Target, a DUF6933 domain-containing protein from Eubacterium: MQIGITIPLQKFLKTSSPPYGPPENLFYCWEAHVIFFQGKETLVAVNASSRFAVVLWGMTAVDWAGYPELLKEGIALGLSGEGYTGEQVQDYFERAGRLSVTKTHGRRPVAGLNRAVERLFGLTADVDKTRKYQALHSRFANEERCSVAGFPNKGCPRGFLEEDMKRAGILKQKEI
Starting binder, a minibinder of 68 residues: QSIIIEKDEVDDLAWLFLSDEMSEDELDEFIEEFINEYFGDGETYEFDSDLDDFIRFLKKFAKKFLKR

Predicted structure:
């Protein structure tokens, strides 16, 4: 699973620019960014294909040291929250492969990340301070109506993720 | 303090922070004009502040671009 990190996140982590990843289906690629949200450092990530968002609030220094694995856990929580089974979540990660940190995957995935951040700042609900993963805020971003390259119809990130799950053969019919 | 900005970083930052303010064609034109104005023939631009101030500077140039 490729995790593309934005220029601001690279500078925040004080790391050198990561390499471009090998060619990959964007369904197995994510864009990650850092914002200051409701008083804490917050990791926001989107799927490079569907724009499906995952929000991790209250990132500490320890959390940042291990953020790729923590984001993978957040993705698992996001998928489970949409009704995917543990087997479907595991099948996704098996197909996505080993975690790697890369440059971002292009202009349109990065625009999707910007849209998710704008949605978060538009929601007045408080974060759940007992959890890193923010189900309410993630779901709010994932219900935004939009047009995304690779999907012929207007939809939302949650719906585009489901289309990708079907195209990959992970989703068996009539699962919600 | 100062930072060094590369041409491809302008493209990434513009799409990250301005993609909801312009169409794709407008954003491509904006990036080209910004690069011509501040980079010229060079691959890098030295900005006399931090990244947050550069992003703010980029946004100010975008406002001028949209008003022409």

Every verdict on binding in this text, like every structure, is computed; none comes from an experiment.

The site on the target combines a greasy patch with a charged rim. Ile7, Pro8, Val110, Ala111 and Leu113 supply the nonpolar surface, Thr6, Thr104 and Asn114 add polar groups, and Lys11, Arg107 and Arg108 bring positive charge, with the acidic Glu118 close by. In the model, the starting binder covers this site mainly with its first helix. Leu13, Leu16 and Phe17 of the binder rest on the nonpolar patch, and Trp15 lies against the target's Arg107 and Ala111. Asp12 touches Ile7 and hydrogen-bonds to Thr104, while Ser19 and Asp20 hydrogen-bond to Asn114. Binder acids pair with the arginines: Asp11 and Asp28 with Arg107, Glu24 with Arg108. From the third helix, Leu51 reaches Pro8 and Lys11.

Each variant below is compared with the parent, meaning the best design so far.

**Variant 1: F17Y**

The swap puts tyrosine in place of Phe17, on the binder's first helix. By the model, the variant is about as likely to bind as the parent, which stays unchanged. Phe17 lies against the target's Pro8, and Tyr17 does the same. The binder's Glu9 also gains a salt bridge with the target's Lys11, without a visible benefit overall. Probably the two side chains are interchangeable here because both offer an aromatic ring to the proline.

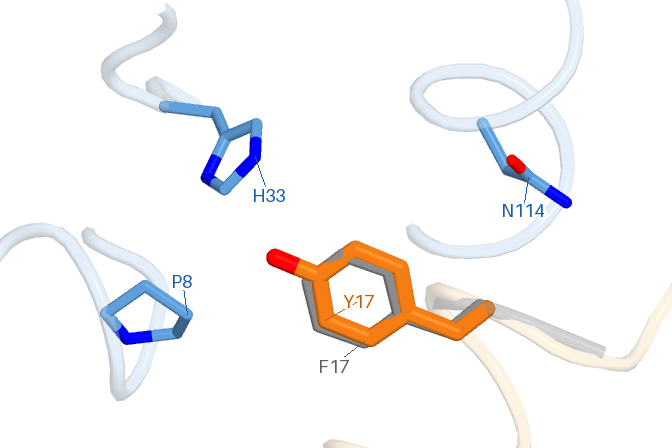
Close-up of F17Y, with the old side chain in gray, the new one in orange and the target's Pro8, His33 and Asn114 in blue. Throughout, dashed lines are the polar contacts of just the one model drawn; the text counts only contacts that most of the models share.

**Variant 2: D12G + E24K**

Two swaps come together: Asp12 on the first helix becomes glycine, and Glu24 on the second becomes lysine. The pair is predicted to weaken binding, so neither is kept. In the parent, Asp12 touches the target's Ile7 and hydrogen-bonds to Thr104, while Glu24 forms a salt bridge with Arg108. The variant's placement is too uncertain to read new contacts from. Glycine has no side chain to replace those of Asp12, and lysine would set positive charge near an arginine; either could contribute, and the test cannot separate them.

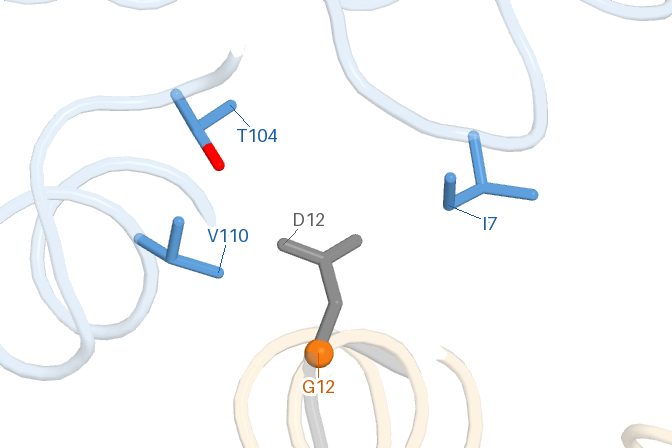
Close-up of D12G, the variant laid onto the earlier design's pose, with the target's Ile7, Thr104 and Val110.

**Variant 3: D12Y**

Here Asp12 alone is changed, to tyrosine. The variant is less likely to bind, by the model, and the parent keeps its aspartate. That residue's contact with the target's Ile7 and its hydrogen bond to Thr104 can no longer be counted on, since the model does not place the new complex reliably. A plausible reason is that tyrosine is bulkier and lacks the acid's negative charge.

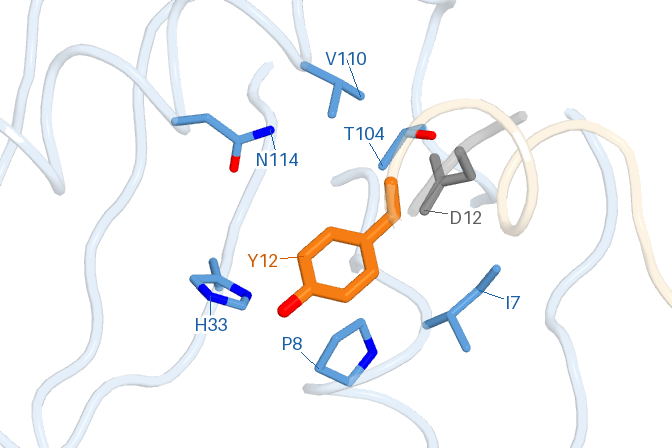
Close-up of D12Y, with the target's Ile7, Pro8, His33, Thr104, Val110 and Asn114.

**Variant 4: L13Y**

Leu13, one position along the same helix, becomes tyrosine. The swap is expected neither to help nor to hurt, and the parent carries on with leucine. Both side chains rest on the target's Ile7 and Pro8, which suggests that this nonpolar spot accepts an aromatic ring as well as an aliphatic chain. Around it, contacts shift: the binder's Glu9 gains a salt bridge with Lys11, while Asp20 loses its hydrogen bond to Asn114 and also its uneasy closeness to Glu118. Leu51 no longer touches Lys11.

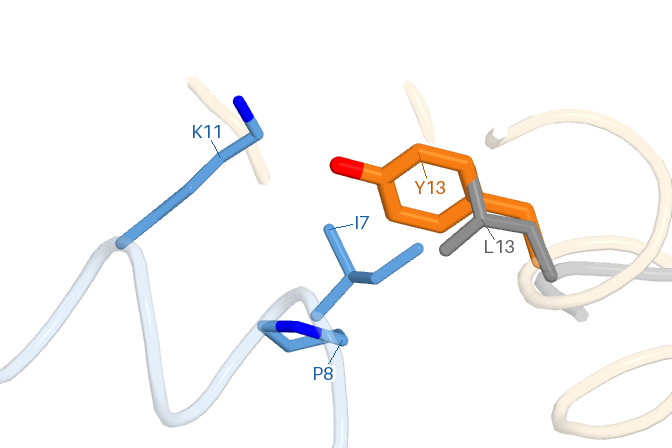
Close-up of L13Y, with the target's Ile7, Pro8 and Lys11.

**Variant 5: L16N + D28F**

This variant changes Leu16 on the first helix to asparagine and Asp28 on the second to phenylalanine. Together the swaps are predicted to weaken binding, and both are dropped. Leu16 sits in the middle of the greasy patch, touching the target's Thr6, Pro8, Val110 and Leu113, and its backbone hydrogen-bonds to Asn114. Asp28 holds a salt bridge with Arg107. No trustworthy placement emerges for the variant. Asparagine is a poor match for nonpolar surroundings, and phenylalanine cannot form a salt bridge, so both may matter; their shares remain unknown.

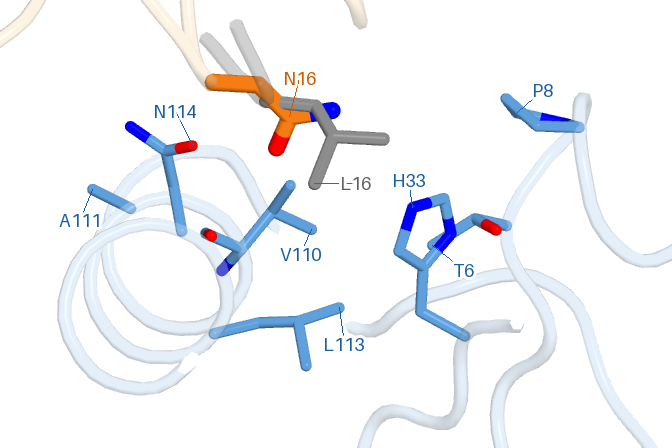
Close-up of L16N, with the target's Thr6, Pro8, His33, Val110, Ala111, Leu113 and Asn114.

**Variant 6: D12E**

Position 12 is changed again, now from aspartate to glutamate. The variant is far more likely to bind, by the model, and becomes the new parent. Asp12 touches only Ile7 and hydrogen-bonds to Thr104. Glu12 keeps both interactions, adds contacts with the target's Thr6 and Val110, and its side chain hydrogen-bonds to the backbone of Ile7. The likely reason is reach: glutamate carries the same charge on a longer side chain. The gain comes despite the loss of the hydrogen bond between the binder's Asp20 and the target's Asn114.

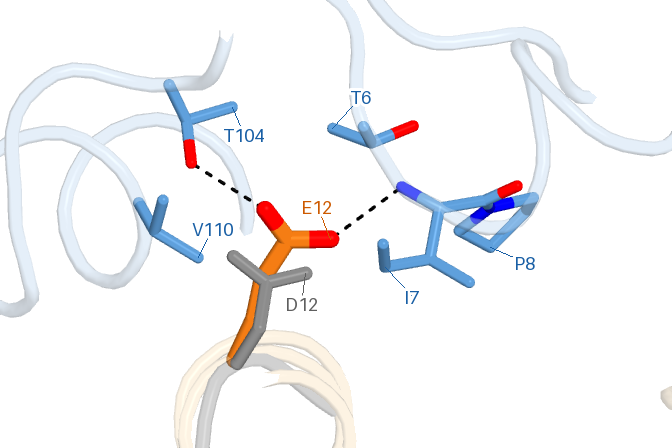
Close-up of D12E, with the target's Thr6, Ile7, Pro8, Thr104 and Val110.

**Variant 7: E12Y + L13Y + S19N + L51D**

Four swaps arrive at once: Glu12 and Leu13 become tyrosine, Ser19 becomes asparagine, and Leu51 on the third helix becomes aspartate. The combination is expected to hurt badly, and the parent remains as it was. At stake are Glu12's hydrogen bonds to Thr104 and the backbone of Ile7, Leu13's contacts with Ile7 and Pro8, Ser19's contact with Ala111 and hydrogen bond to Asn114, and Leu51's contacts with Ile7, Pro8 and Lys11. The model finds no dependable arrangement to replace them. Losing the acid at 12 and placing a charge at 51 against nonpolar residues are both plausible causes, but the blame cannot be divided.

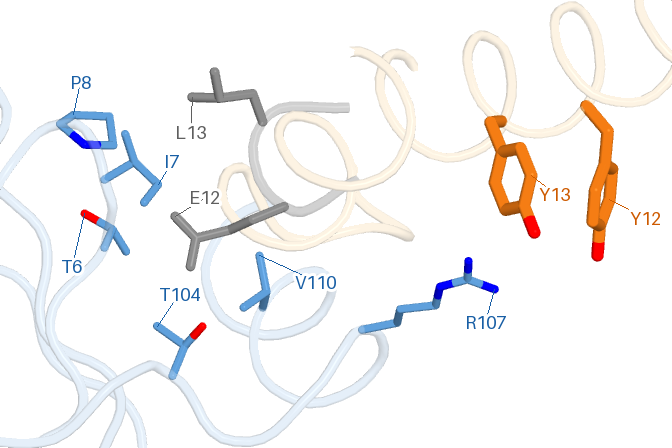
Close-up of E12Y and L13Y, the variant laid onto the earlier design's pose, with the target's Thr6, Ile7, Pro8, Thr104, Arg107 and Val110.

**Variant 8: L51F**

Leu51 on the third helix becomes phenylalanine. This swap is predicted to strengthen binding, and the parent now carries Phe51 alongside Glu12. Old and new side chains touch the same target residues: Ile7, Pro8 and Lys11. The improvement may reflect the larger nonpolar surface of phenylalanine over the same patch.

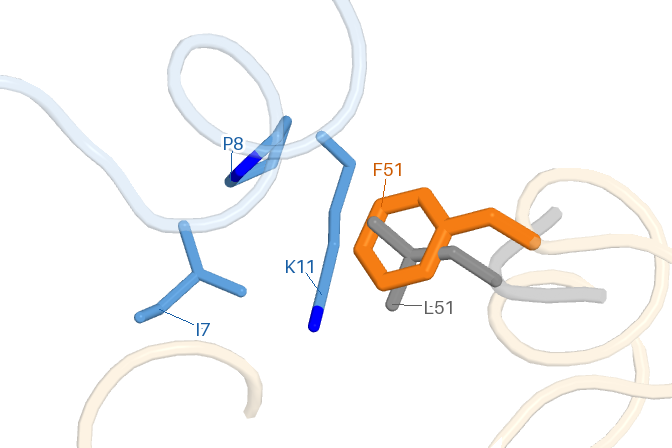
Close-up of L51F, with the target's Ile7, Pro8 and Lys11.

**Variant 9: D20V**

Asp20, toward the end of the first helix, becomes valine. Predicted binding is essentially level with the parent's, and Asp20 stays. In this parent, the aspartate's only notable feature is that it lies near the target's Glu118, where like charges repel. Valine removes that clash and touches Arg115 and Glu118 instead. The contacts look better, yet they do not explain why the prediction fails to move.

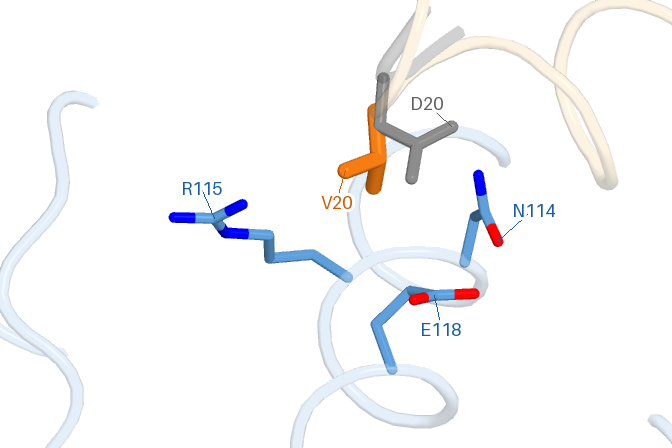
Close-up of D20V, with the target's Asn114, Arg115 and Glu118.

**Variant 10: E9A**

Glu9, near the start of the first helix, becomes alanine. The model sees no real difference in the likelihood of binding, so the parent is retained. Glu9 touches the target's Ile7 and forms a salt bridge with Lys11; the much shorter alanine only grazes Ile7. Leu13 also loses its contact with Ile7, while Asp20 gains one with Asn114. The salt bridge at this edge appears to be dispensable.

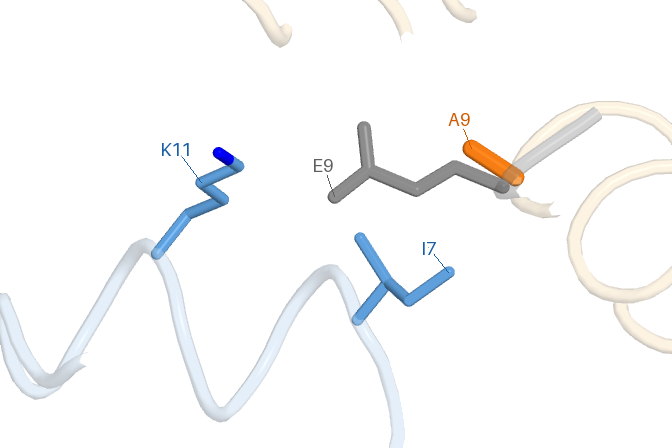
Close-up of E9A, with the target's Ile7 and Lys11.

**Variant 11: E9P**

The same Glu9 is now changed to proline. Binding is predicted to be far weaker, and the parent keeps glutamate. Pro9 makes no lasting contact with the target, and the whole binder shifts. Glu12 loses its contact with Thr6, Leu13 its contact with Ile7, and the backbone of Leu16 its hydrogen bond to Asn114. Since alanine is tolerated here, losing the glutamate side chain is probably not the main problem; proline, which fits poorly within helices, may disturb the first helix itself.

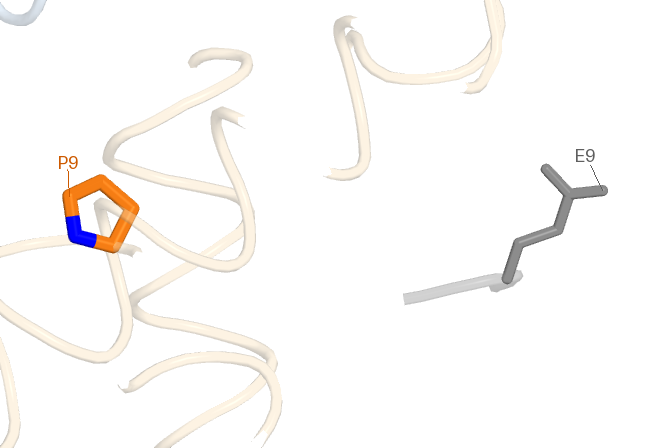
Close-up of E9P, the old binder laid onto the new pose, with no target residue close enough to be drawn.

**Variant 12: D11E**

Asp11 on the first helix becomes glutamate. The variant is as likely to bind as the parent, by the model, and the aspartate is kept. Either acid forms a salt bridge with the target's Arg107. What seems to matter is the negative charge, with the extra length bringing nothing here.

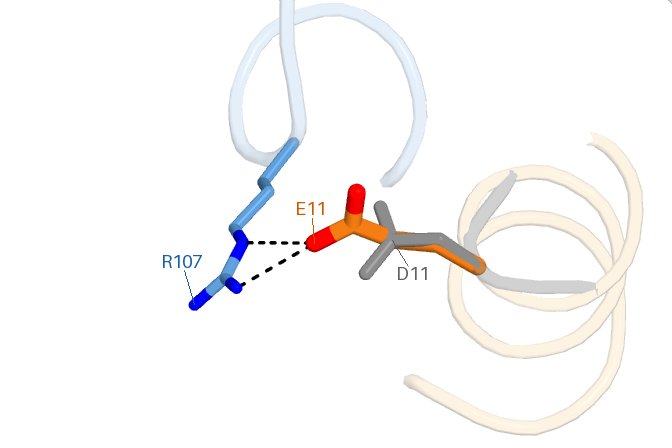
Close-up of D11E, with the target's Arg107.

**Variant 13: D20L + E24D**

Asp20 becomes leucine, and Glu24 on the second helix becomes aspartate. The pair is expected to help, and both swaps enter the parent. Asp20 lies close to the like-charged Glu118; Leu20 instead touches the target's Asn114, Arg115 and Glu118. Glu24 has a salt bridge with Arg108, whereas the shorter Asp24 shows no steady contact in this model. Leucine's broader contact is the likelier source of the gain, but the swaps are not tested apart.

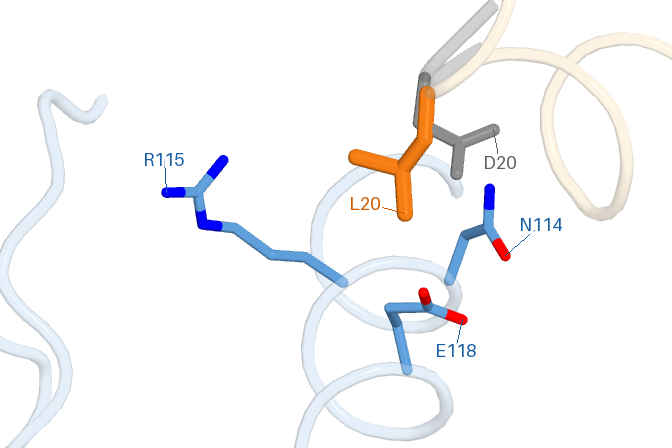
Close-up of D20L, with the target's Asn114, Arg115 and Glu118.

**Variant 14: E6K**

Glu6, on the binder's first strand, becomes lysine. Predicted binding holds steady, and the parent is not altered. Neither side chain has a steady contact with the target, so even a reversal of charge has little to act on directly.

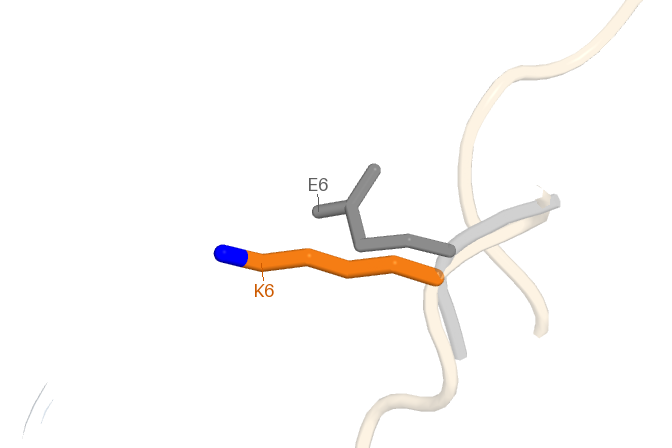
Close-up of E6K, with no target residue close enough to be drawn.

**Variant 15: F17Y + E26Q + E29Q + E46D**

Phe17 becomes tyrosine again, joined by glutamine for Glu26 and Glu29 on the second helix and aspartate for Glu46 on the second strand. Together the swaps make binding more likely, by the model, and all four are carried forward. Tyr17 rests on the target's Pro8 just as Phe17 does, and the other three positions have no steady contact with the target before or after. The contacts therefore do not account for the improvement, and no single swap can claim it.

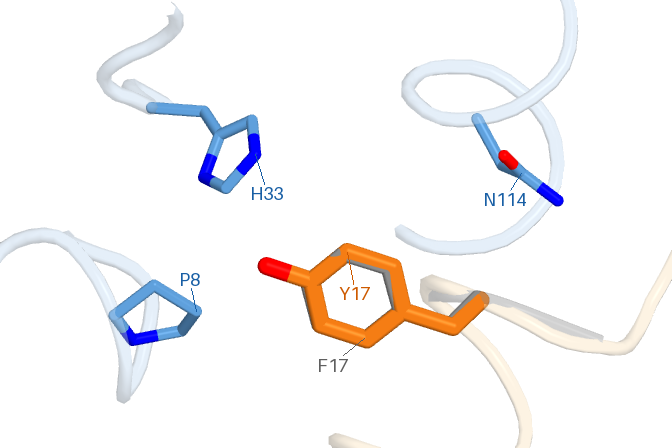
Close-up of F17Y, with the target's Pro8, His33 and Asn114.

**Variant 16: L18V**

Leu18 on the first helix becomes valine. The swap is predicted to weaken binding severely, and the parent keeps leucine. Leu18 makes only marginal contact with the target's Asn114, and Val18 makes none that lasts. The neighboring Ser19 also loses its contact with Ala111. These losses look too small to explain so large a drop, whose cause stays open.

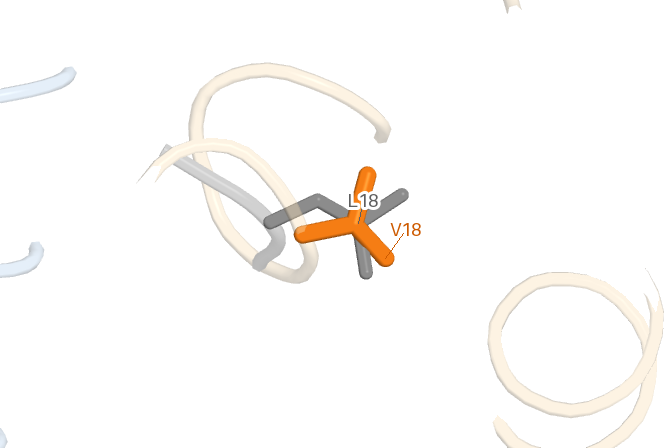
Close-up of L18V, with no target residue close enough to be drawn.

**Variant 17: D11S + E12D + Y17D + D24N**

Four positions change: Asp11 to serine, Glu12 to aspartate, Tyr17 to aspartate and Asp24 to asparagine. The set is expected to hurt greatly, and none of it is adopted. In the parent, Asp11 and Asp24 form salt bridges with the target's Arg107 and Arg108, Glu12 holds Thr104 and the backbone of Ile7 through hydrogen bonds, and Tyr17 covers Pro8. The variant's own contacts cannot be read with confidence. Two acids that pair with arginines are lost, and a charge replaces an aromatic ring, so several causes are plausible and none is isolated.

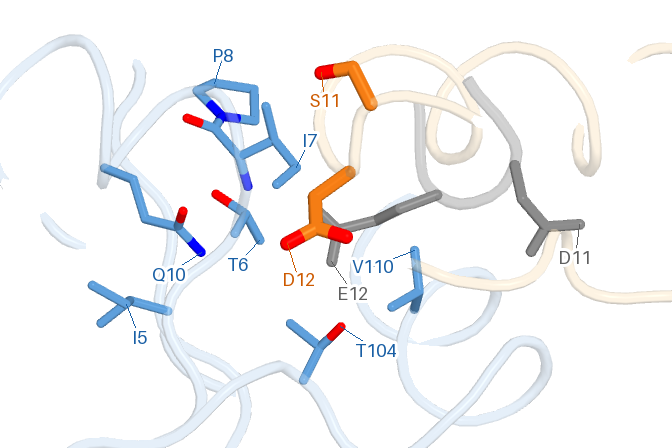
Close-up of E12D and D11S, the variant laid onto the earlier design's pose, with the target's Ile5, Thr6, Ile7, Pro8, Gln10, Thr104 and Val110.

**The best design**

The parent left standing is the overall best, and it is far more likely to bind than the starting design, by the model. It carries D12E + F17Y + D20L + E24D + E26Q + E29Q + E46D + L51F.

Final binder: QSIIIEKDEVDELAWLYLSLEMSDDQLDQFIEEFINEYFGDGETYDFDSDFDDFIRFLKKFAKKFLKR

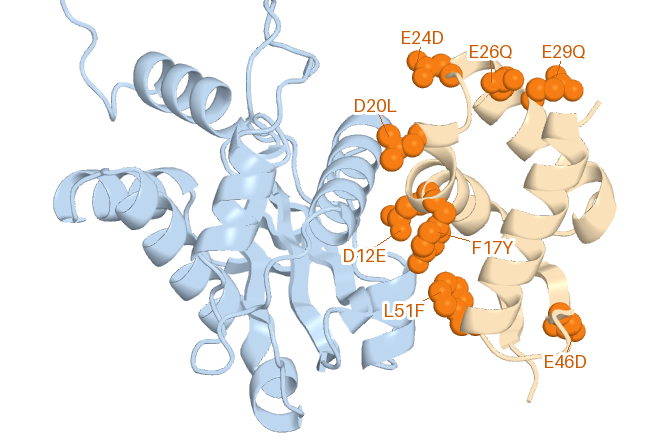
The whole final complex, with the target in pale blue, the binder in pale orange and the side chains that differ from the start as orange spheres.

**What this target wants from a binder**

The predictions favor a first helix that carries most of the interface. Position 12 is the clearest lesson: glutamate, which spans Thr6, Ile7, Thr104 and Val110 of the target, far outranks aspartate, and tyrosine ranks below aspartate. Around it, the greasy patch calls for nonpolar or aromatic side chains. Leucine or tyrosine serves at 13, phenylalanine or tyrosine at 17, and phenylalanine is favored over leucine at 51. Leucine at 16 fills the center of the patch; asparagine there fares worse, though only in company with another swap.

The target's arginines suit acids at 11, 24 and 28. At 11, aspartate and glutamate do equally well; at 24 and 28, the evidence against other residues comes only from combined swaps. At 20, near Glu118, leucine appears in a favorable pair, while valine alone brings no change.

The predictions advise against proline at 9, where alanine is harmless, and against valine at 18, even though that position hardly meets the target. Polar or charged replacements on the greasy patch look risky, but they are tested only in groups, so that advice remains tentative.